# Building a helical binder against the sheet edge of a polyketide cyclase/dehydrase

The target is a polyketide cyclase/dehydrase from Rhodobacterales, and the sequence used may be one domain of it. The binder is a minibinder of 86 residues.

Target sequence: MTHNIQATREIPATANDLWKTVSQMIGMETSCPGLIRESDVLDADGTQPRRSCVMRNGGALTERILLRDDATRTFIYAIDSHPMPAKIVVGTIRIDDLGDGKSQVSWAADMVLGPASADHFAGMVQGMYEGGLASLEAHHTT

Starting binder sequence: SIFDLLKIMIKFAKKKGNQDALRILLVILLMVEEEVEEFEKARKKGDDEAFKEVFEEFLEDLIEFVEENPEELKEFLKEFFEEMKQ

Folding the sequences together gives this model.
Amino acid sequence: MTHNIQATREIPATANDLWKTVSQMIGMETSCPGLIRESDVLDADGTQPRRSCVMRNGGALTERILLRDDATRTFIYAIDSHPMPAKIVVGTIRIDDLGDGKSQVSWAADMVLGPASADHFAGMVQGMYEGGLASLEAHHTT
Amino acid sequence: SIFDLLKIMIKFAKKKGNQDALRILLVILLMVEEEVEEFEKARKKGDDEAFKEVFEEFLEDLIEFVEENPEELKEFLKEFFEEMKQ
Repeated sequence: MTHNIQATREIPATANDLWKTVSQMIGMETSCPGLIRESDVLDADGTQPRRSCVMRNGGALTERILLRDDATRTFIYAIDSHPMPAKIVVGTIRIDDLGDGKSQVSWAADMVLGPASADHFAGMVQGMYEGGLASLEAHHTT
Repeated sequence: SIFDLLKIMIKFAKKKGNQDALRILLVILLMVEEEVEEFEKARKKGDDEAFKEVFEEFLEDLIEFVEENPEELKEFLKEFFEEMKQ
């Protein structure tokens, strides 16, 4: 069963500054400290760069970077090692320049979920993305 | 093969800077990858019922996903078909 969720936030920071943070493959424990305890780059030299994350709850996941497009400030990734109820999780982050030192950041997930707990998992991801955008704003406005 | 077609479509979407199509096609590519893995598991077991269930679940998930993204996919396919006429 498929689910799509999206979190959106206006952040008083330039699109280029936000893109530098989002398109980096490391430093998520600095930009999203409430969620990520550790992050590291795996296989940075391949056609699909990968990274790992250890969440503060102890959960571990790995991600494949599918697209980093500077021209459209679009970052797309897939989760390779993920929570039990999800078959596919594809995350998309877009940064749109609003002018006057402000940007709109959207973070969406396209998911294929198992039949049990699908709504709960999608709700959890929604909350994580909302919290992640708040952390991103705090990182750029402190 | 379906992989070959998807890869041609993804290459075209990237050339055109079509972010929505890229997202949609990449999700579909991952669905097909997952499908192939599940088919191989069912095939090795000789389990015809599991094989049928894998295919039915794939089709249900694919149809649901396509129906969630109808305009973006429709616009992309129009562009892609115009390119194929040449």

Both the structures and the outcomes described here were computed, not measured, so any of the predicted effects on binding may be mistaken.

## The site

The binder meets a surface made almost entirely of the target's β-strands. Its middle is greasy, with Leu66, Leu67, Ile76, Ile88 and Val90. Charged residues surround this patch: Arg64, Lys87, Arg94 and Asp110. The first residues of the target, Met1 and Thr2, form a further strand with exposed backbone.

Helix 2 of the starting binder covers the greasy patch with Leu22, Leu26, Val27, Leu30 and Met31. Around them, the binder's Asp20 pairs with the target's Arg94, Arg23 with Asp110, and Glu33 with Arg64. Gln19 hydrogen-bonds to Thr74 and Arg94. Helix 3 supplies Glu57, which pairs with Lys87, and Asp61, Glu64, Phe65 and Glu68, which lie near Met1, Thr2 and Asp110. On helix 1, Lys14 reaches Leu67.

Each design below was made from the best design so far and compared with it.

## Asp61Asn and Glu68Lys

Here Asp61Asn and Glu68Lys, both on helix 3, are examined in the starting design. Binding to the target was predicted to be enhanced by the pair, which was carried forward. Asp61 had hydrogen-bonded to the backbone of the target's Met1, and Asn61 kept that bond. Glu68 had hydrogen-bonded to the side chain of Thr2; Lys68 did the same and also reached Thr2's backbone. That added bond may have helped, though the two replacements were not separated.

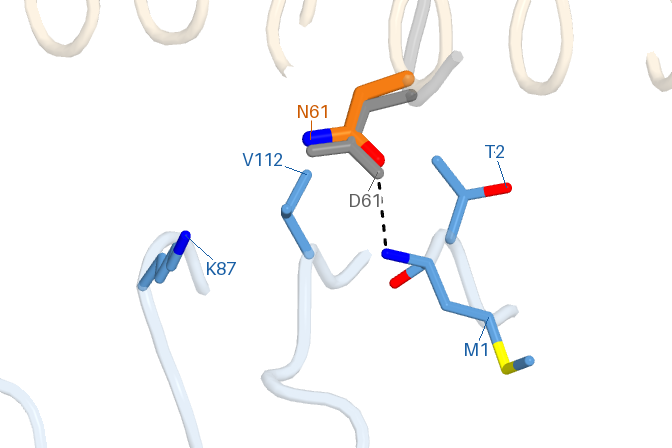
Asp61Asn near the target's Met1, Thr2, Lys87 and Val112, with the old side chain in gray, the new one in orange and the target's residues in blue. Throughout, dashed lines are the polar contacts of just the one model drawn; the description keeps to bonds found in a majority of the models.

## Gln19Asn and Glu64Tyr

Benchmarked against the best design so far, the Gln19Asn and Glu64Tyr variant was predicted to rank lower for binding, and it was set aside. At the start of helix 2, Gln19 had contacted Thr72, Thr74 and Arg94. The shorter Asn19 hydrogen-bonded to Asp69, Thr72 and Thr74 but lost Arg94. On helix 3, Tyr64 still packed against Thr2 but made none of Glu64's hydrogen bonds to it. Lys68 lost its own bonds to Thr2 as well, and Leu26 lost Ile76. Weaker polar contact with Thr2 is a likely part of the cause.

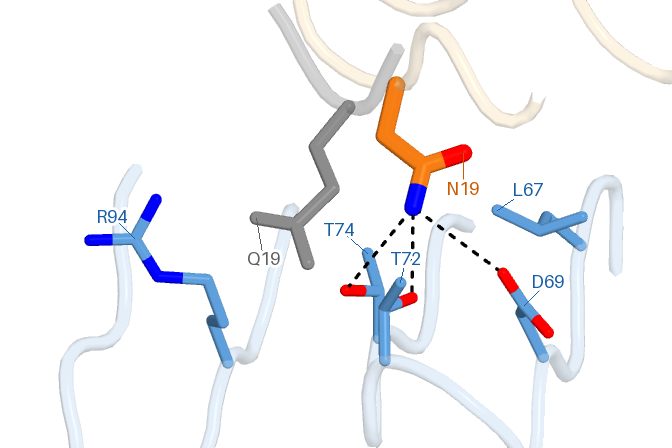
Gln19Asn near the target's Leu67, Asp69, Thr72, Thr74 and Arg94.

## Asn61Thr and Lys68Leu

Once the Asn61Thr and Lys68Leu variant was adopted, the binder was predicted to bind the target more loosely, so the best design so far stood. Thr61 gave up the hydrogen bond to Met1's backbone and packed against Val112 instead. Leu68 lay against Thr2, but its hydrocarbon side chain cannot hydrogen-bond as Lys68 had. Leu22 also lost its contact with Leu67. The loss of polar contacts along the target's first strand probably mattered, but the blame cannot be divided between the two positions.

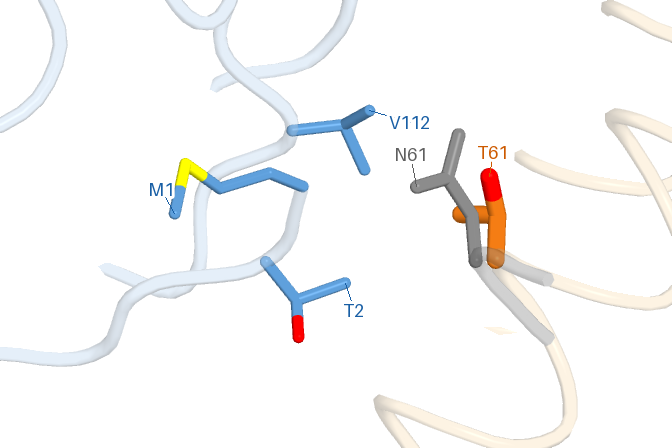
Asn61Thr near the target's Met1, Thr2 and Val112.

## Leu26Val and Lys68Arg

Here Leu26Val, in the middle of helix 2, is examined together with Lys68Arg. Binding to the target was predicted to be greatly diminished by the pair, and neither was kept. Arg68 made the same hydrogen bonds to Thr2 as Lys68. Leu26 had packed against Leu66 and Ile76, whereas the smaller Val26 reached only Leu66. The lost greasy contact points to position 26, but it looks modest beside so large a predicted drop.

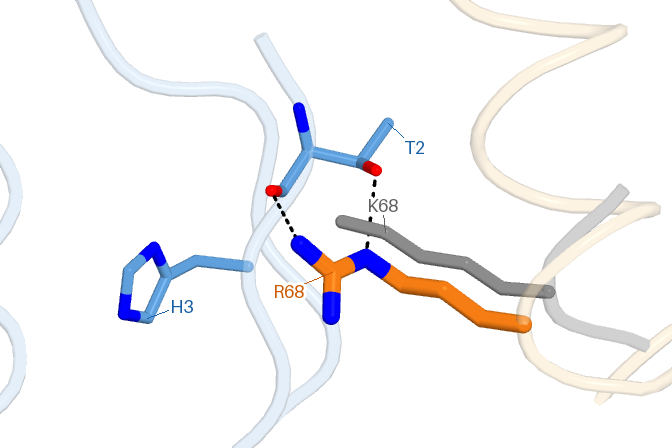
Lys68Arg near the target's Thr2 and His3.

## Lys14Arg and Phe65Asn

Benchmarked against the best design so far, the Lys14Arg and Phe65Asn variant was predicted to rank far lower for binding, and it was rejected. Before the change, Lys14 only grazed Leu67, while Phe65 packed against Asp110. Afterwards the model could not place the binder reliably, so the new contacts of Arg14 and Asn65 cannot be read. Exchanging a large aromatic side chain for a small polar one is the more drastic step, which makes Phe65Asn the likelier culprit, though this design does not prove it.

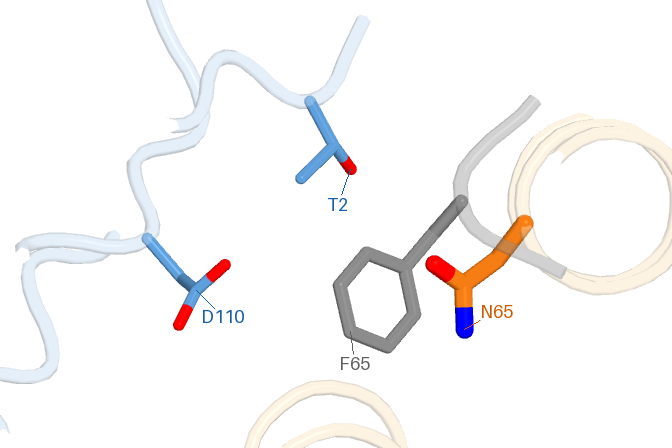
Phe65Asn near the target's Thr2 and Asp110.

## Arg23Lys and Glu64Ile

Once the Arg23Lys and Glu64Ile variant was adopted, the binder was predicted to bind the target much more loosely, and the best design so far was unchanged. Lys23 kept the salt bridge with Asp110, as its positive charge allows. Ile64 merely grazed Thr2, where Glu64 had packed and hydrogen-bonded. Gln19 lost hydrogen bonds to Thr72's backbone and to Arg94, and Lys68 lost its bond to Thr2's side chain. Ile64 cannot hydrogen-bond through its side chain, which may account for part of the drop.

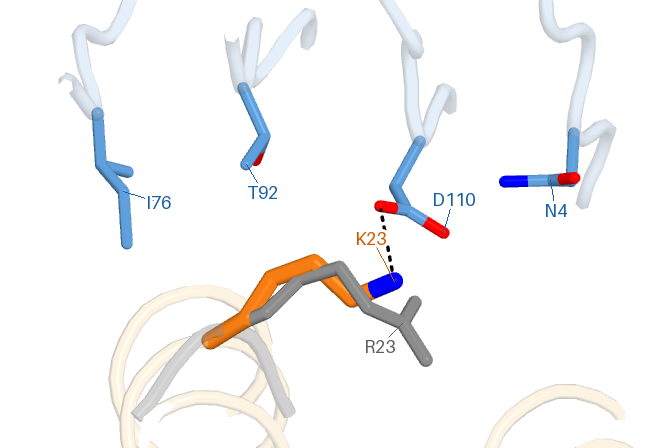
Arg23Lys near the target's Asn4, Ile76, Thr92 and Asp110.

## Glu57Leu and Phe65Val

Here Glu57Leu and Phe65Val, both on helix 3, are examined. Binding to the target was predicted to be greatly diminished by them, and they were dropped. Glu57 had formed a salt bridge with Lys87; the uncharged Leu57 could only brush against it. Phe65 had packed against Asp110, while the smaller Val65 just touched Thr2. Gln19, some distance away, lost contacts with Thr72 and Arg94. Losing the charge pair is a plausible cost, but the shrinkage at position 65 came with it.

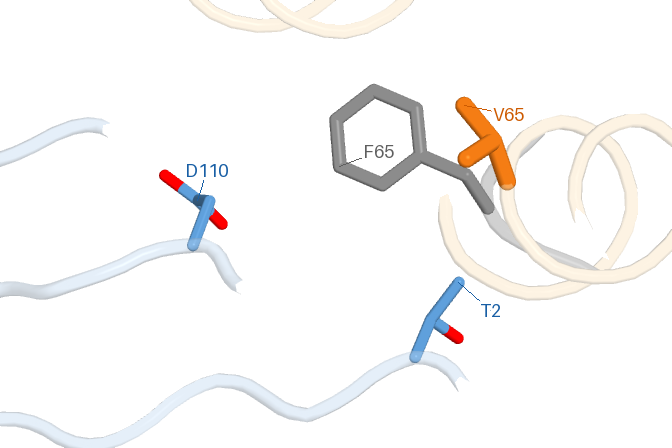
Phe65Val near the target's Thr2 and Asp110.

## Gln19Pro and Leu22Gln

Benchmarked against the best design so far, the Gln19Pro and Leu22Gln variant was predicted to rank higher for binding, and it became the new best. Pro19 gave up every hydrogen bond Gln19 had made, yet packed against Thr72, Thr74 and Arg94. Gln22 still packed against Leu67, as Leu22 had. The contacts alone do not explain the gain. One possible reason is that proline, a rigid residue, is well tolerated in the first turn of a helix, where position 19 sits.

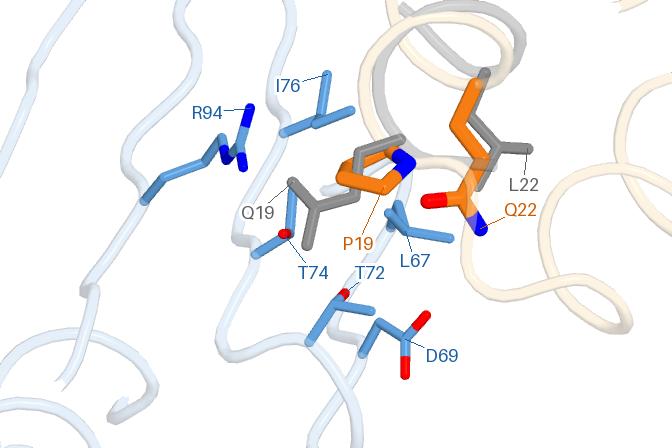
Gln19Pro and Leu22Gln near the target's Leu67, Asp69, Thr72, Thr74, Ile76 and Arg94.

## Leu30Asn and Glu64Gln

Once the Leu30Asn and Glu64Gln variant was adopted, the binder was predicted to bind the target about as before, so the replacements were not carried forward. Leu30 had packed against Ile88. Asn30 packed against Val90 and hydrogen-bonded to Arg64, while the binder's Glu34 took up contact with Ile88. Gln64 kept all of Glu64's contacts with Thr2, which suggests that hydrogen bonding matters more there than negative charge.

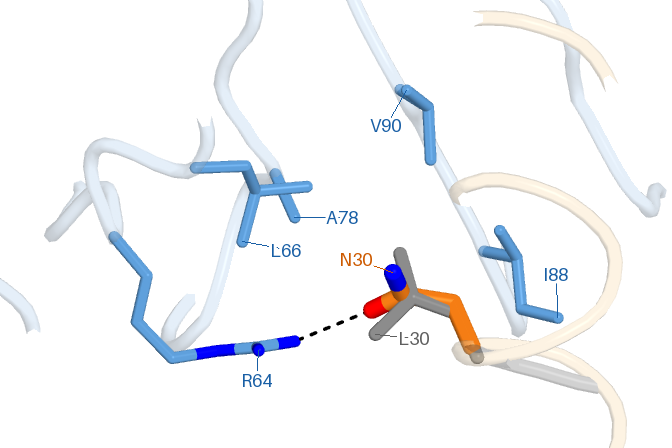
Leu30Asn near the target's Arg64, Leu66, Ala78, Ile88 and Val90.

## Lys14Arg and Leu26Met

Here Lys14Arg returns, this time with Leu26Met. Binding to the target was predicted to be diminished by the pair, and the best design so far was retained. Arg14 packed against Leu67, which Lys14 had only grazed, but lost a slight touch on Asp69. Met26 packed against Leu66 and Ile76 just as Leu26 had. The contacts were almost fully preserved, so they do not explain the result.

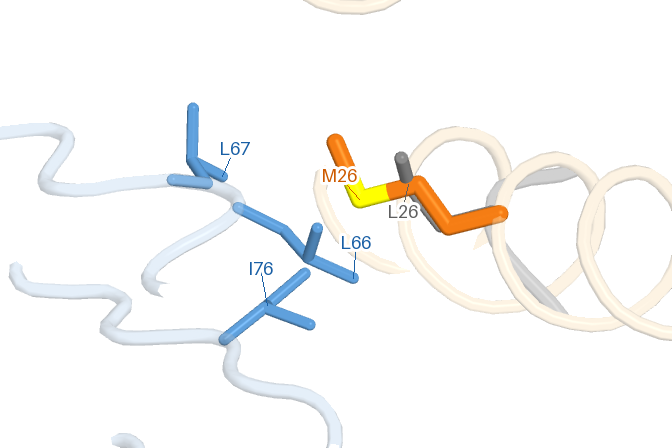
Leu26Met near the target's Leu66, Leu67 and Ile76.

## Leu30His and Lys68Leu

Benchmarked against the best design so far, the Leu30His and Lys68Leu variant was predicted to rank lower for binding, and it was not kept. His30 gained contacts, packing against Ala78, Ile88 and Val90 and hydrogen-bonding to Arg64. Leu68 only skimmed Thr2, with Lys68's hydrogen bonds gone. Since position 30 gained contacts while position 68 lost them, the greasy side chain at 68 is the likelier weakness, as it may have been when it was paired with Asn61Thr.

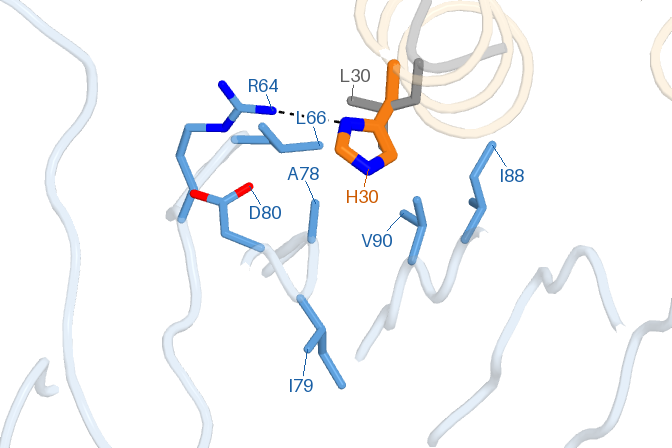
Leu30His near the target's Arg64, Leu66, Ala78, Ile79, Asp80, Ile88 and Val90.

## Arg23Asn and Glu34Pro

Once the Arg23Asn and Glu34Pro variant was adopted, the binder was predicted to bind the target far more loosely, and it was discarded. Arg23 had packed against Thr92 and paired with Asp110, a salt bridge that neutral Asn23 cannot form. Glu34 had only skirted Lys87 and Ile88. The new complex could not be modelled with confidence, so its contacts are unknown. Proline tends to break a helix when placed in its interior, as at position 34, and this may have compounded the lost charge.

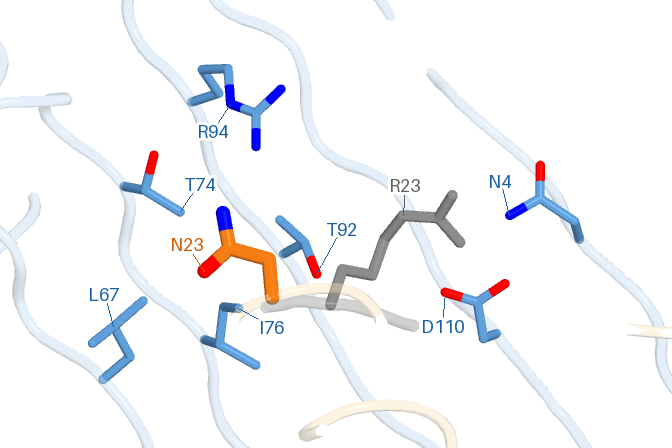
Arg23Asn near the target's Asn4, Leu67, Thr74, Ile76, Thr92, Arg94 and Asp110.

## Val27Leu and Glu64Ile

Here Val27Leu is examined alongside Glu64Ile. Binding to the target was predicted to be greatly diminished by the pair, and the best design so far stayed in place. Leu27 packed against Val90 and Asp110, exactly as Val27 had. Ile64 again lost the hydrogen bonds to Thr2 and barely met it. Pro19 also lost Arg94, and Phe65 lost Asp110. The lost polar contact at position 64 is the clearest suspect, though the bulkier Leu27 cannot be cleared.

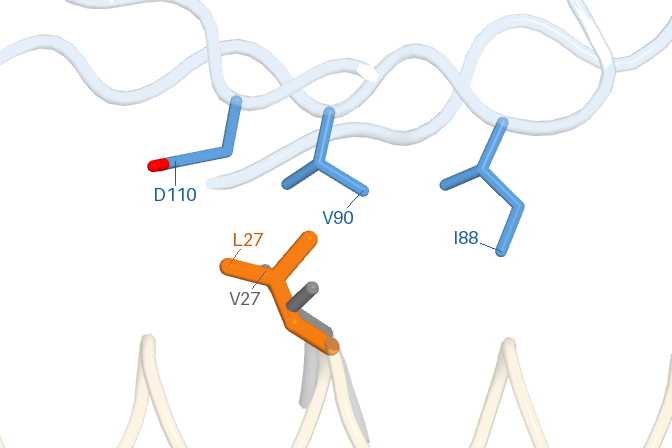
Val27Leu near the target's Ile88, Val90 and Asp110.

## Val27Ile and Glu57Lys

Benchmarked against the best design so far, the Val27Ile and Glu57Lys variant was predicted to rank lower for binding, and it went no further. Ile27 preserved the packing against Val90 and Asp110. Glu57's salt bridge with Lys87 was replaced by two positive charges close together, and their repulsion is a likely cost. Glu64 gained contact with Met1, but Pro19 lost Arg94 and Phe65 lost Asp110.

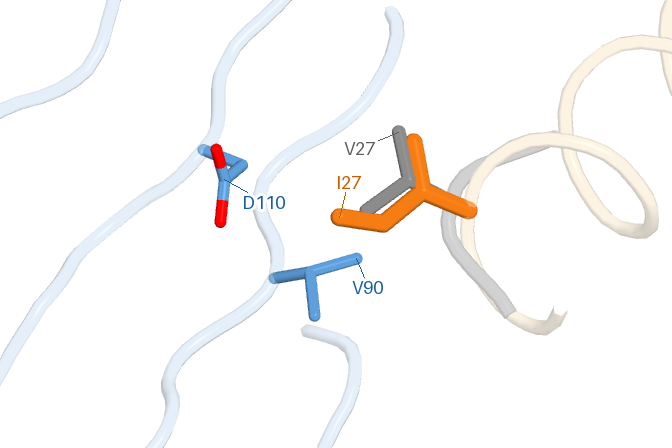
Val27Ile near the target's Val90 and Asp110.

## Glu64Arg and Lys68Asn

Once the Glu64Arg and Lys68Asn variant was adopted, the binder was predicted to bind the target more loosely, so neither replacement was kept. Arg64 reproduced Glu64's packing and hydrogen bonds with Thr2 despite its opposite charge. Asn68, much shorter than Lys68, scarcely met Thr2 and lost both kinds of hydrogen bond to it. The contacts therefore point to position 68, without proving it.

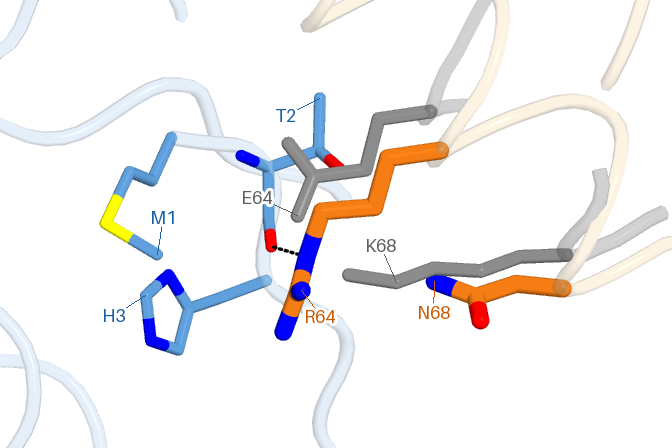
Glu64Arg and Lys68Asn near the target's Met1, Thr2 and His3.

## Pro19Trp and Asn61Tyr

Here Pro19Trp and Asn61Tyr, two much larger aromatic side chains, are examined. Binding to the target was predicted to be diminished by them, and the best design so far held its place. Trp19 packed against Thr74 and Arg94 but lost Thr72, and the neighboring Asp20 lost its salt bridge with Arg94. Tyr61 packed against Met1, Lys87 and Val112 but no longer hydrogen-bonded to Met1's backbone. The added bulk may have cost more in polar contacts than it returned in packing.

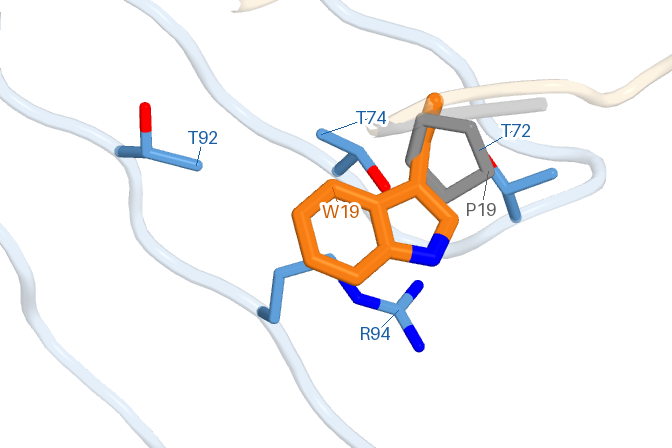
Pro19Trp near the target's Thr72, Thr74, Thr92 and Arg94.

## Lys14Arg and Glu34Ile

Benchmarked against the best design so far, the Lys14Arg and Glu34Ile variant was predicted to rank about equally for binding, and it was not carried forward. Arg14 packed against Leu67, formed a salt bridge with Asp69 and hydrogen-bonded to the backbone of the target's Arg68. Ile34 packed against Ile88, which Glu34 had only grazed. Why these extra contacts brought no predicted gain is not apparent from the model.

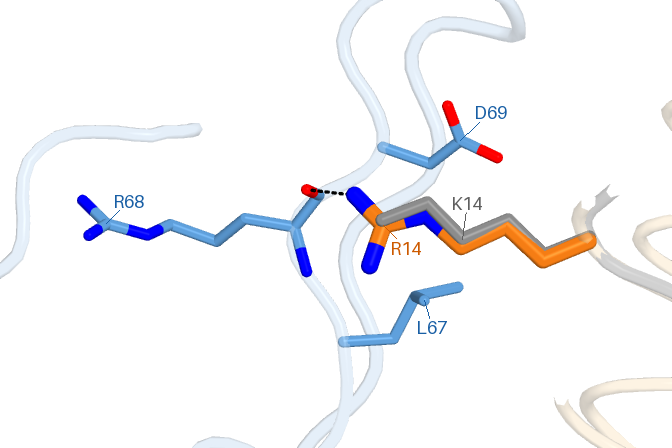
Lys14Arg near the target's Leu67, Arg68 and Asp69.

## Leu30Val and Phe65His

Once the Leu30Val and Phe65His variant was adopted, the binder was predicted to bind the target more tightly, and it became the new best. Val30 packed against both Ile88 and Val90, where Leu30 had met only Ile88. His65 just touched Thr2 and Asp110, a weaker contact than Phe65's packing. Glu34 gained Ile88, and Asn61 gained Val112. The fuller greasy contact may have outweighed the loss at position 65, where histidine, unlike asparagine or valine, at least keeps an aromatic ring.

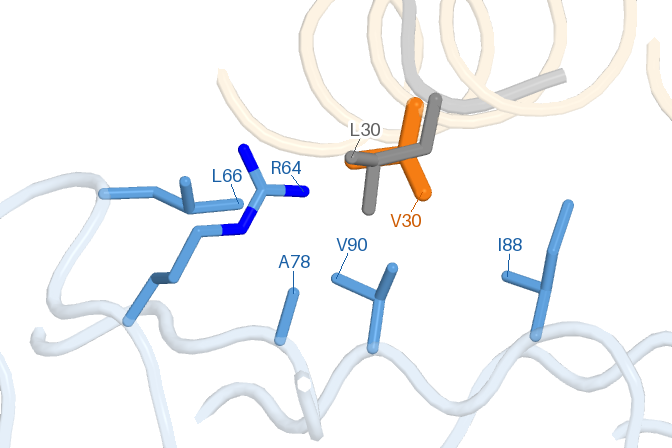
Leu30Val near the target's Arg64, Leu66, Ala78, Ile88 and Val90.

## The final design

The last design was the best overall. It was predicted to bind far better than the starting design, and its modelled interface is confident. It carries Gln19Pro, Leu22Gln, Leu30Val, Asp61Asn, Phe65His and Glu68Lys.

Final binder sequence: SIFDLLKIMIKFAKKKGNPDAQRILLVILVMVEEEVEEFEKARKKGDDEAFKEVFEEFLENLIEHVEKNPEELKEFLKEFFEEMKQ

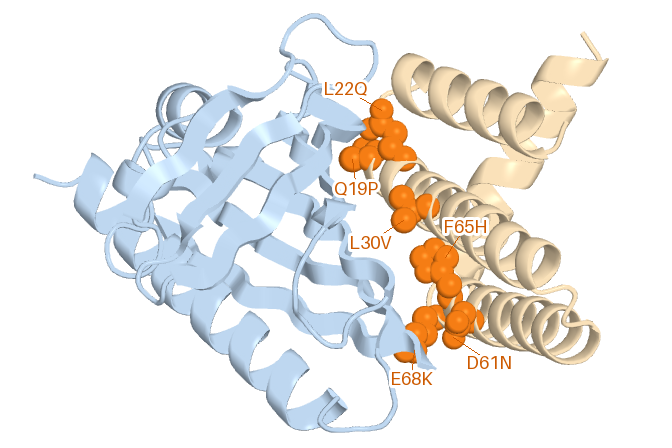
The whole final complex, with the target in pale blue, the binder in pale orange and the side chains that differ from the start shown as orange spheres.

## What this target wants from a binder

The predictions favor a helix 2 with a greasy face framed by charges. Leucine is preferred at position 26, against Leu66 and Ile76; valine and methionine there both appeared in weaker designs. Valine suits position 27. Position 30 is more forgiving: valine was in the best design, and asparagine was in one that ranked level with leucine. Arginine at 23 should be kept for Asp110. Asp20 and Glu33, facing Arg94 and Arg64, were never varied, but their charges match.

At the start of helix 2, proline at 19 is favored over the asparagine and tryptophan tried there. Proline inside the helix, as at 34, is best avoided.

Helix 3 should offer polar side chains to the target's first strand: asparagine at 61, glutamate or glutamine at 64, and lysine at 68. Isoleucine at 64 and leucine at 68 appeared only in weaker designs. Position 57 needs a negative charge for Lys87, and position 65 seems to want an aromatic ring. Because the replacements were tested in pairs, these preferences remain inferences. Extra contacts alone are also a poor guide, since several designs gained them without any predicted benefit.